# Editing a minibinder against a Brassicaceae tetratricopeptide-like domain

The target is a Brassicaceae protein of the tetratricopeptide-like helical domain superfamily, possibly just one domain of it.

Target sequence: MDMSGEGAAVLQRLEDALAVAEAEYLVKEARDVRLIIAQIHILQKNIDEALKSYEQLTKEDPKDFRPYLCSETTSIFGMIVNHK

Starting binder: SEEFIELLEKLAEKSKNPELAKAIRVFIINIESIMKQAESYSNPVIRRAIRDYYRYVGKFIKALVEAS

Folding the sequences together gives this model.
């Protein structure tokens, strides 16, 4: 099975879900989907995009540790996924 | 979902790289956090997209372990 094609399809479904969450003012859901989108970007070799998303998520809610923890380990995980 | 966690934990155990194991553990924590919160979501489009994400990650990590 083509993993790159499945990844792109999953990303599109997540982007559609984000648009729904934003249109319905579902703030918590939108944040969770944005975290997931950033993680998919890591698997798709878009490390800088993932780090930018985590930085913005941290800025918007500094009490939420999740994007901060993810950003500290994302470069390492991304390098391994991308092959050194 | 418990199957996902077991697969990721197995990958972390096989890794002798402590930085990789740490990164996988953070990834597991985020997955568990979102899964717990998703139980309260009412919108099925969002729930389905999150489920598709978990399935994809499980396949990806399994392929990574098998390629190692």
């Amino acid at each position: 099975m083509d993993m790159s094609g499945e990844g792109a399809a999953v990303l599109q479904r997540l982007e559609d879900a984000l648009a729904v969450a934003e249109a319905e003012y579902l703030v918590k859901e939108a944040r969770d989907v944005r975290l997931i989108i950033a993680q998919i970007h890591i698997l798709q070799k878009n490390i800088d995009e993932a780090l930018k998303s985590y930085e913005q998520l941290t800025k918007e809610d500094p009490k939420d540790f999740r994007p901060y923890l993810c950003s500290e380990t994302t470069s390492i995980f991304g390098m391994i996924v991308n092959h050194k | 979902s418990e199957e996902f966690i077991e697969l990721l934990e197995k990958l972390a155990e096989k890794s002798k790289n402590p930085e990789l194991a740490k990164a996988i553990r953070v990834f597991i924590i985020n997955i568990e956090s979102i899964m717990k919160q998703a139980e309260s979501y009412s919108n099925p489009v969002i729930r389905r997209a999150i489920r598709d994400y978990y399935r994809y990650v499980g396949k990806f990590i399994k392929a990574l372990v098998e390629a190692s």

All structures and binding changes here come from a model's predictions for each variant, not from measurements.

## Variant 1: I24K, Q37L, Y56Q, F60Y

On binder helix 3, Y56 lies against target M3, E6, G7, V10, I40 and L43, and F60 against target M3, L43 and V81. On helix 2, Q37 grazes target D32 and R66, while I24 has no consistent partner.

The model says these edits greatly weaken the interface, so the starting design remains the reference. It cannot place this variant reliably, leaving no contacts to interpret. Losing the broadly packed Y56 ring is one plausible cause.

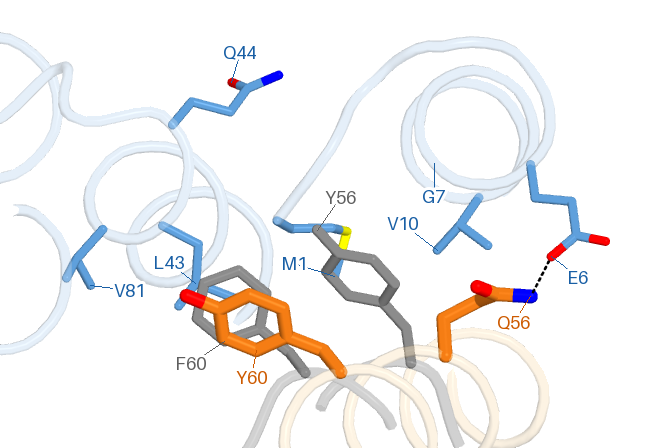
Binder Y56Q and F60Y (old side chains gray, new ones orange), with target residues including E6, V10, L43 and V81 in blue. Each close-up shows one of several predicted models, with close polar atoms joined by dashes; the description keeps to bonds found in a majority of the models.

## Variant 2: L20I, F27N

Both edits are on binder helix 2, where L20 touches target I80 and F27 touches target Q39.

As far as predicted binding goes, the pair is about neutral, and the reference stays. Binder I20 reaches target I76 and I80, while N27 hydrogen-bonds to target Q39 and meets F77. A polar contact may be compensating for the lost ring.

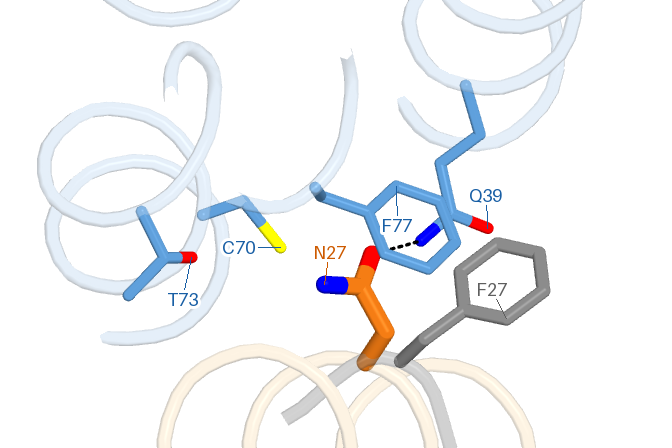
Binder F27N with target Q39, C70, T73 and F77.

## Variant 3: E19L, K22R, V26N, N30F

Along binder helix 2, E19 brushes target I76, K22 has no lasting contact, V26 rests on target T73, and N30 on target C70.

With these edits on the binder, predicted binding is sharply up, and all four enter the reference. Binder F30 spans target L35, I36, Q39, R66 and C70. N26 hydrogen-bonds to target E72 and T73, R22 forms a salt bridge with that same E72, and L19 meets target I80. The phenyl ring probably fills space that asparagine leaves empty, although the new polar contacts may share the credit.

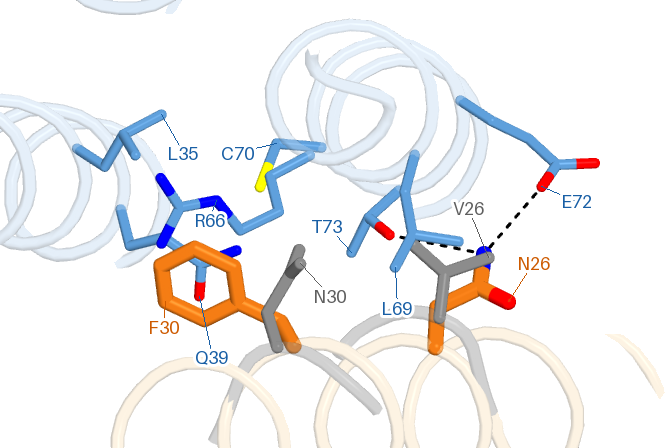
Binder N30F and V26N with target L35, Q39, R66, C70, E72 and T73.

## Variant 4: R22I, F30Y

Binder R22 pairs with target E72 and leans on I76, while binder F30 occupies the site between target I36 and C70.

In this model, the edits appear to leave the binder much worse at binding, so neither is kept. Binder I22 loses steady contact. Y30 hydrogen-bonds to target Q39 but gives up L35 and I36. The missing salt bridge, a hydroxyl poorly suited to this site, or both could be responsible.

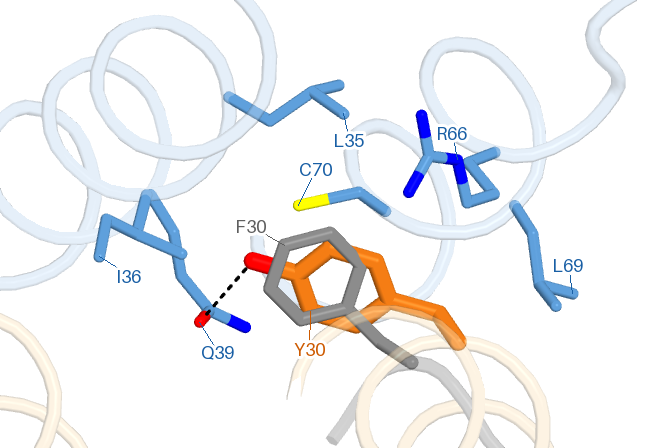
Binder F30Y with target L35, I36, Q39, R66 and C70.

## Variant 5: F27Y, I29V, F30L, A63K

Besides the F30 ring, this changes binder F27 (on target Q39 and T73), I29 (on target F65 and L69) and helix 3's A63 (on target M1).

Assessed by the model, the variant falls far short of the reference and is dropped. Binder V29 keeps its partners and K63 adds target M3, but Y27 makes only glancing contact. L30 holds target R66 and C70 without L35, I36 or Q39, suggesting that leucine is too small to bridge the site.

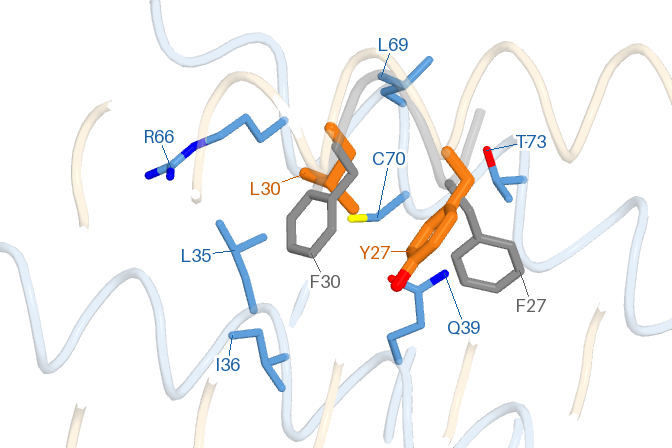
Binder F30L and F27Y with target L35, I36, Q39, R66, C70 and T73.

## Variant 6: L20I, F27I, P44G, Y53F

Binder L20 touches target I80, and F27 touches target Q39 and T73. On helix 3, P44 has no regular partner, while Y53 sits against target I36 and I40 and hydrogen-bonds to Q39.

The predicted verdict is a gain, making this the reference. Binder F53 keeps both isoleucine contacts and trades the hydrogen bond for packing against target Q39. I27 retains target T73, I20 only skims target I80, and G44 stays out of contact. A purely nonpolar ring may suit the isoleucine patch better, though Y53F is not tested alone.

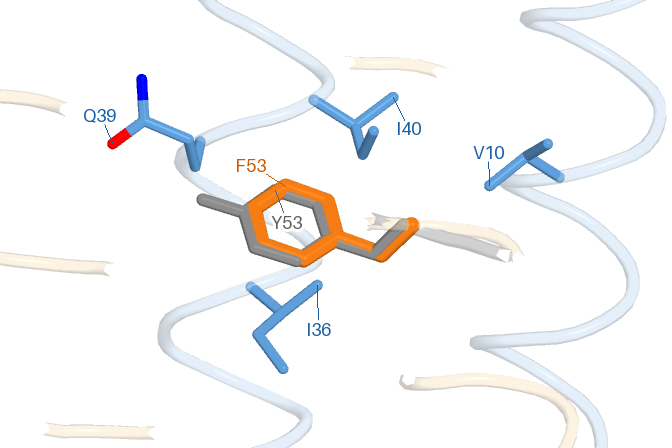
Binder Y53F with target V10, I36, Q39 and I40.

## Variant 7: L19F, A23G, F30M, F53L

Binder L19 meets target I80, and A23 tucks against target I76 and F77. The binder's F30 and F53 rings share target I36 and Q39.

The model says this set severely weakens the interface, so the reference stands. Binder F19 and G23 hardly reach the target. M30 loses target I36 and Q39, and L53 loses target Q39 while gaining L14. Removing both rings probably loosens the central packing, and glycine may destabilize helix 2.

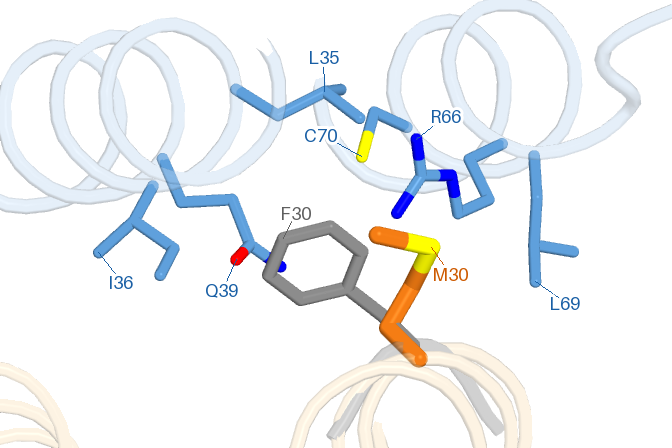
Binder F30M with target L35, I36, Q39, R66, L69 and C70.

## Variant 8: Q37S, F60G

Binder Q37, on helix 2, hydrogen-bonds to target D32. F60, on helix 3, rests against target L43.

For predicted binding, the pair is beneficial, and both edits join the reference. Binder S37 preserves the hydrogen bond with a shorter side chain. G60 only grazes target M3, but binder V57 now meets target L43. Removing the bulky ring may let helix 3 settle more comfortably, though the serine could also contribute.

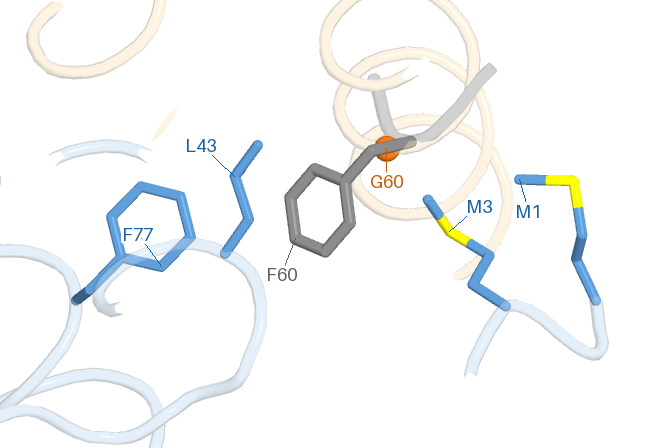
Binder F60G with target M1, M3, L43 and F77.

## Variant 9: S33L, Y41W, F53Y, G60Y

Y41, in the binder's loop, lies along target K28, E29 and D32, hydrogen-bonding to D32 and the K28 backbone. Binder S33 touches target R66, F53 covers target I36, Q39 and I40, and G60 brushes target M3.

These edits send predicted binding far below the reference and are discarded. Binder W41 loses target K28. L33 contacts target F65 and R66, while binder F30 loses R66, possibly through crowding. Y53 bonds to target Q39 and Y60 to the target L43 backbone, so added hydrogen bonds do not guarantee a better prediction.

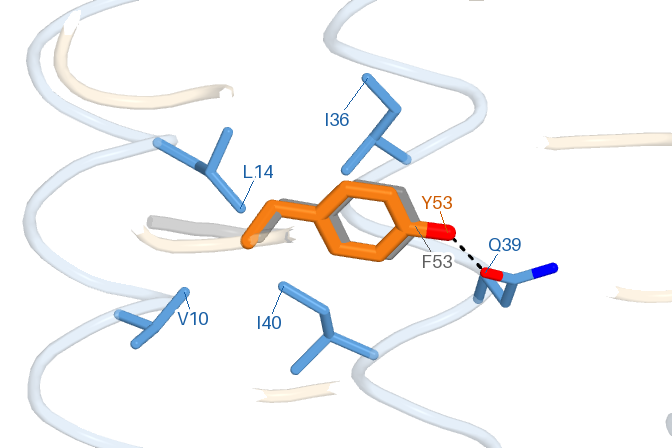
Binder F53Y with target V10, L14, I36, Q39 and I40.

## Variant 10: Y56Q, L64I

On binder helix 3, Y56 covers target M3, E6, G7, V10, I40 and L43, and L64 touches target F77.

In this model, the binder appears worse at binding, and the reference is unchanged. Binder I64 still reaches target F77, but Q56 keeps only target M3, V10 and I40. The likelier cause is that glutamine cannot cover the patch as a broad ring does.

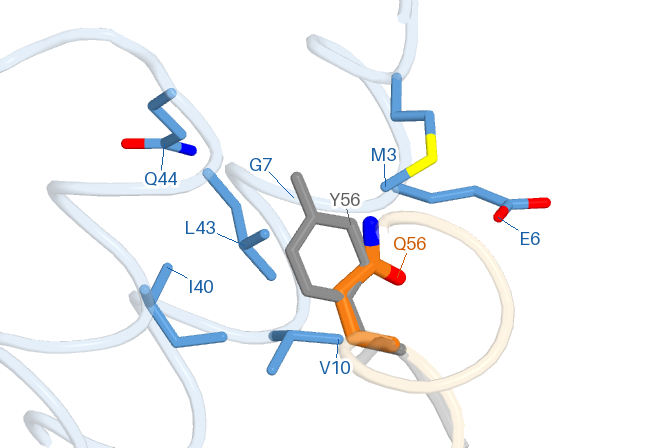
Binder Y56Q with target M3, E6, G7, V10, I40 and L43.

## Variant 11: N26T, F30E, F53Y, A63F

Binder N26 touches target L69 and hydrogen-bonds to E72 and T73. Binder F30 and F53 both contact target I36 and Q39, while A63 now has no steady partner.

On assessment, the variant is predicted to underperform the reference badly and is set aside. Binder T26 loses the hydrogen bonds, and E30 exchanges all the ring's packing for a bond to target Q39. Y53 also bonds to that glutamine, and F63 skims target K45. Placing a charge in a largely nonpolar site is probably costly.

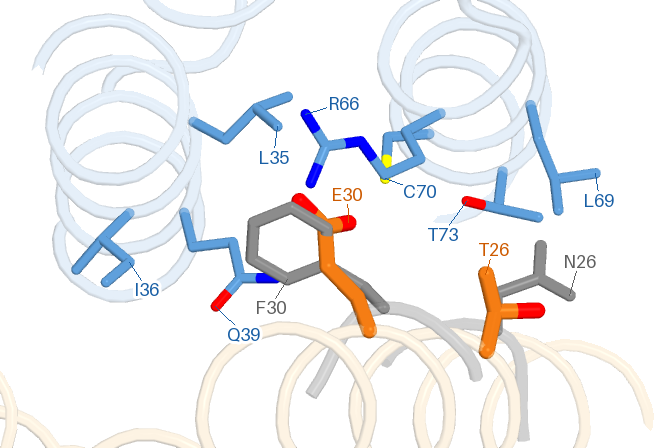
Binder F30E and N26T with target L35, I36, Q39, L69 and T73.

## Variant 12: R22G, N26H, I50L, D52K

Binder R22 and N26 both engage target E72. On helix 3, I50 touches target I36, and D52 forms a salt bridge with target R13.

The model says the interface is far weaker, so nothing carries forward. No reliable bound arrangement emerges, which makes any explanation tentative. Chemically, the edits remove charge pairing on both helices and put a lysine where target R13 could repel it.

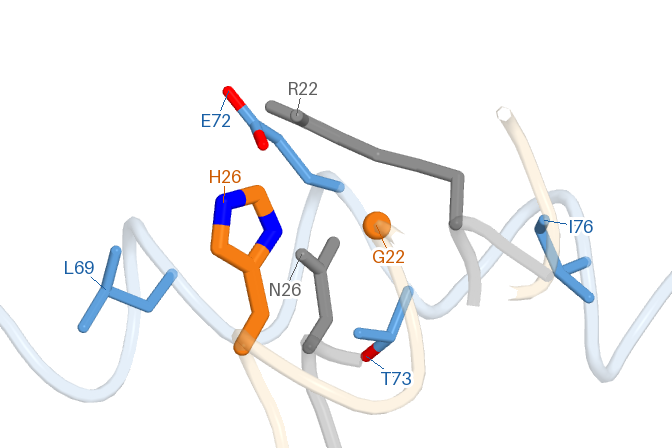
Binder N26H and R22G with target L69, E72, T73 and I76.

## Variant 13: I29L, D52W

Binder I29 rests on target L69. D52 lies against target V10 and R13, pairing with the arginine's charge.

As far as modelled binding goes, these edits are strongly detrimental, and the reference holds. Both new side chains keep their packing partners, but W52 cannot form the salt bridge, and binder Y41 loses target K28. Extra bulk seems a poor substitute for the complementary charge.

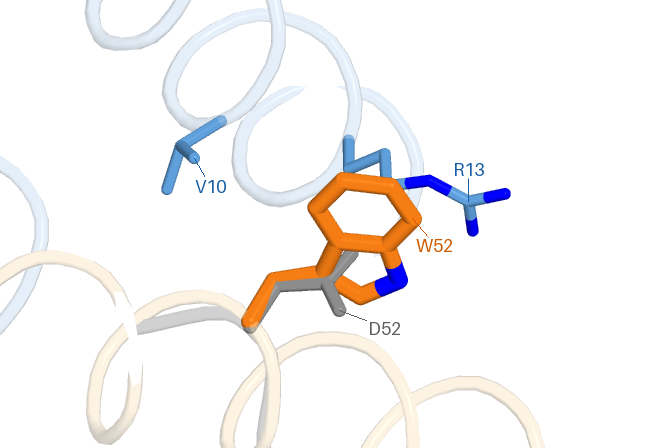
Binder D52W with target V10 and R13.

## Variant 14: I29M, S33E

One turn apart on binder helix 2, I29 contacts target L69 and S33 contacts target R66.

With this pair, predicted binding is down against the reference, so it is not adopted. Binder M29 keeps its partner, and E33 touches target F65 and R66 without forming a salt bridge. Binder F30 loses target R66, and N26 loses its bond to target T73. The same losses accompany S33L in variant 9, suggesting that larger residues here disturb their neighbors.

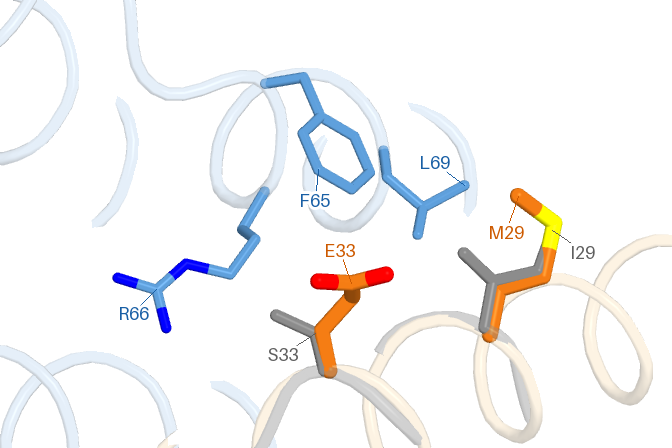
Binder S33E and I29M with target F65, R66 and L69.

## Variant 15: N26Y, Y41R, I50W, Y56L

Binder N26 hydrogen-bonds to target E72 and T73, and Y41 to target K28 and D32. I50 touches target I36, and Y56 covers the patch around target V10.

In this model, the set appears to leave binding much poorer, and it is rejected. Binder R41 gains a salt bridge to target E29, and W50 adds target D32 and V33. However, the hydrogen bonds from positions 26 and 41 disappear, as does binder R22's salt bridge, and L56 loses target G7. The lost polar network probably outweighs the additions.

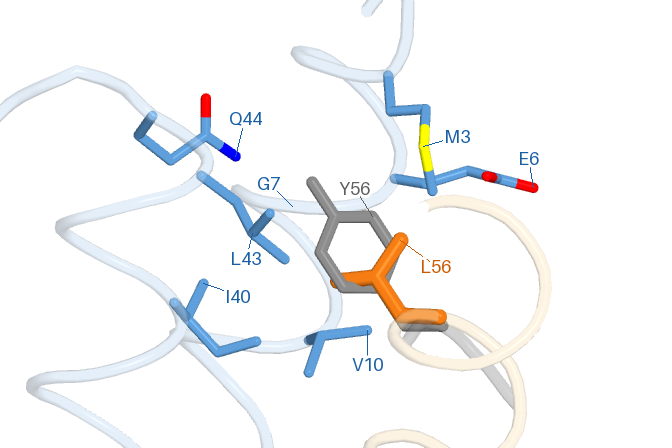
Binder Y56L with target M3, E6, G7, V10, I40 and L43.

## Variant 16: Y41V, L64G

The binder's loop residue Y41 engages target K28, E29 and D32, while L64 meets target F77.

The computed verdict is a large loss, leaving the reference in place. Binder V41 reaches only target E29, and G64 has no stable contact. Binder S37 and S40 pick up hydrogen bonds to target K28, but these apparently cannot make up for the two shortened side chains.

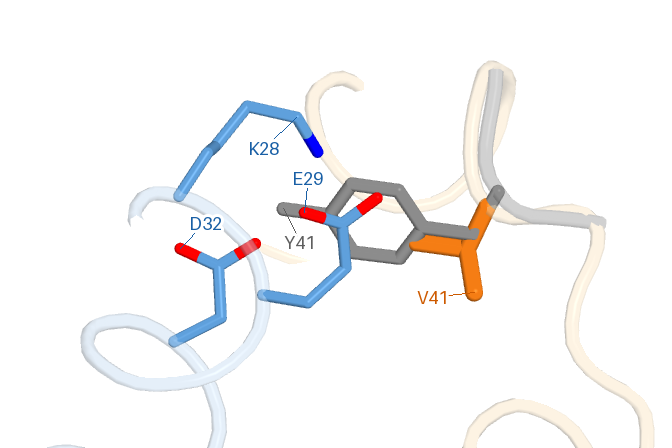
Binder Y41V with target K28, E29 and D32.

## Variant 17: I27V, F30M, R55H, Y56V

Binder I27 sits on target T73 and F77, and R55 grazes target E6. F30 bridges target I36 and C70, while Y56 spreads across target M3, V10, L43 and their neighbors.

The model says these edits weaken the interface considerably, and none is retained. Binder V27 only brushes target T73, and H55 has no dependable contact. M30 loses target L35, I36 and Q39, while V56 keeps just target V10. Thinner packing on both helices is the likely reason.

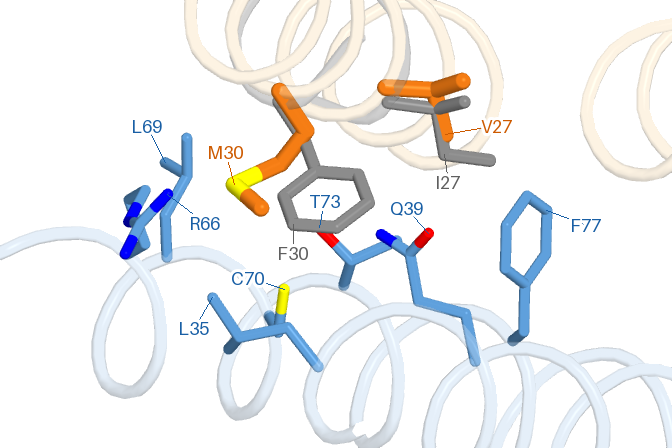
Binder F30M and I27V with target L35, Q39, R66, C70, T73 and F77.

## Variant 18: L19Y, Y41W, N43S, Y56W

Binder L19 now touches target M79. In the loop, Y41 bonds to target K28 and D32, and N43 to target E24. Y56 occupies its patch around target V10.

For predicted binding, the combination is highly detrimental, so the reference stays. Binder Y19 and W56 keep their partners, with W56 adding target Q44. But W41 loses target K28, and S43 loses the bond to target E24. That points toward the loop, although tryptophan at 56 is not cleared.

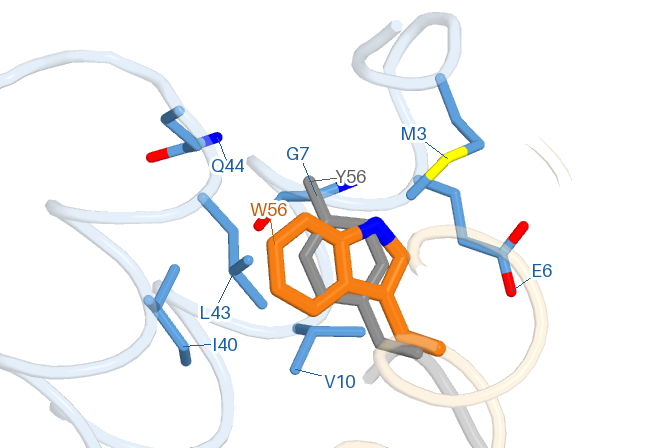
Binder Y56W with target M3, E6, V10, I40, L43 and Q44.

## What the predictions favor

The best design is variant 8, predicted to bind far better than the start and with a confidently modelled interface. It carries E19L, L20I, K22R, V26N, F27I, N30F, Q37S, P44G, Y53F and F60G.

Final binder: SEEFIELLEKLAEKSKNPLIARAIRNIIIFIESIMKSAESYSNGVIRRAIRDFYRYVGKGIKALVEAS

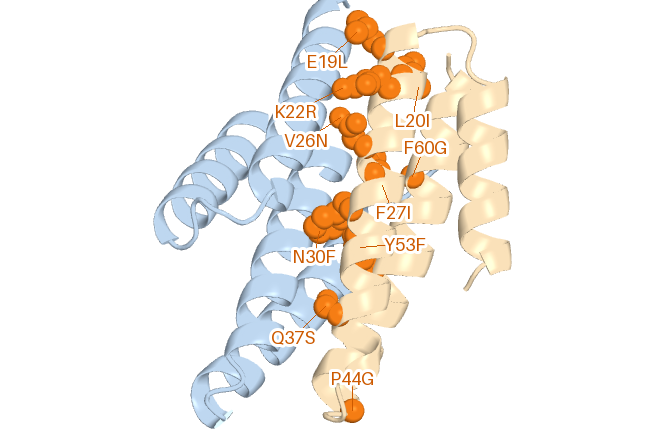
The final complex, with the target pale blue, the binder pale orange and side chains that differ from the start as orange spheres.

Every variant combines edits, so preferences at single positions are inferences. At the center, the predictions favor phenylalanines at binder positions 30 and 53, both against target I36 and Q39. Every replacement tried for F30 loses target I36 and belongs to a much poorer variant. Binder position 56 appears to want tyrosine's broad ring over target M3, G7, V10, I40 and L43.

Around those rings, the model favors matched polar groups: binder R22 for target E72, N26 for target E72 and T73, and D52 for target R13. In the binder's loop, it prefers Y41, bonding to target D32 and the K28 backbone, and N43, bonding to target E24.

Binder positions 20 and 27 tolerate some change, while 33, 37 and 60 do best with small side chains. The predictions argue against adding bulk at 33 or 60, shrinking the central rings, putting a hydroxyl or charge at 30, and trading the established salt bridges or loop hydrogen bonds for larger side chains.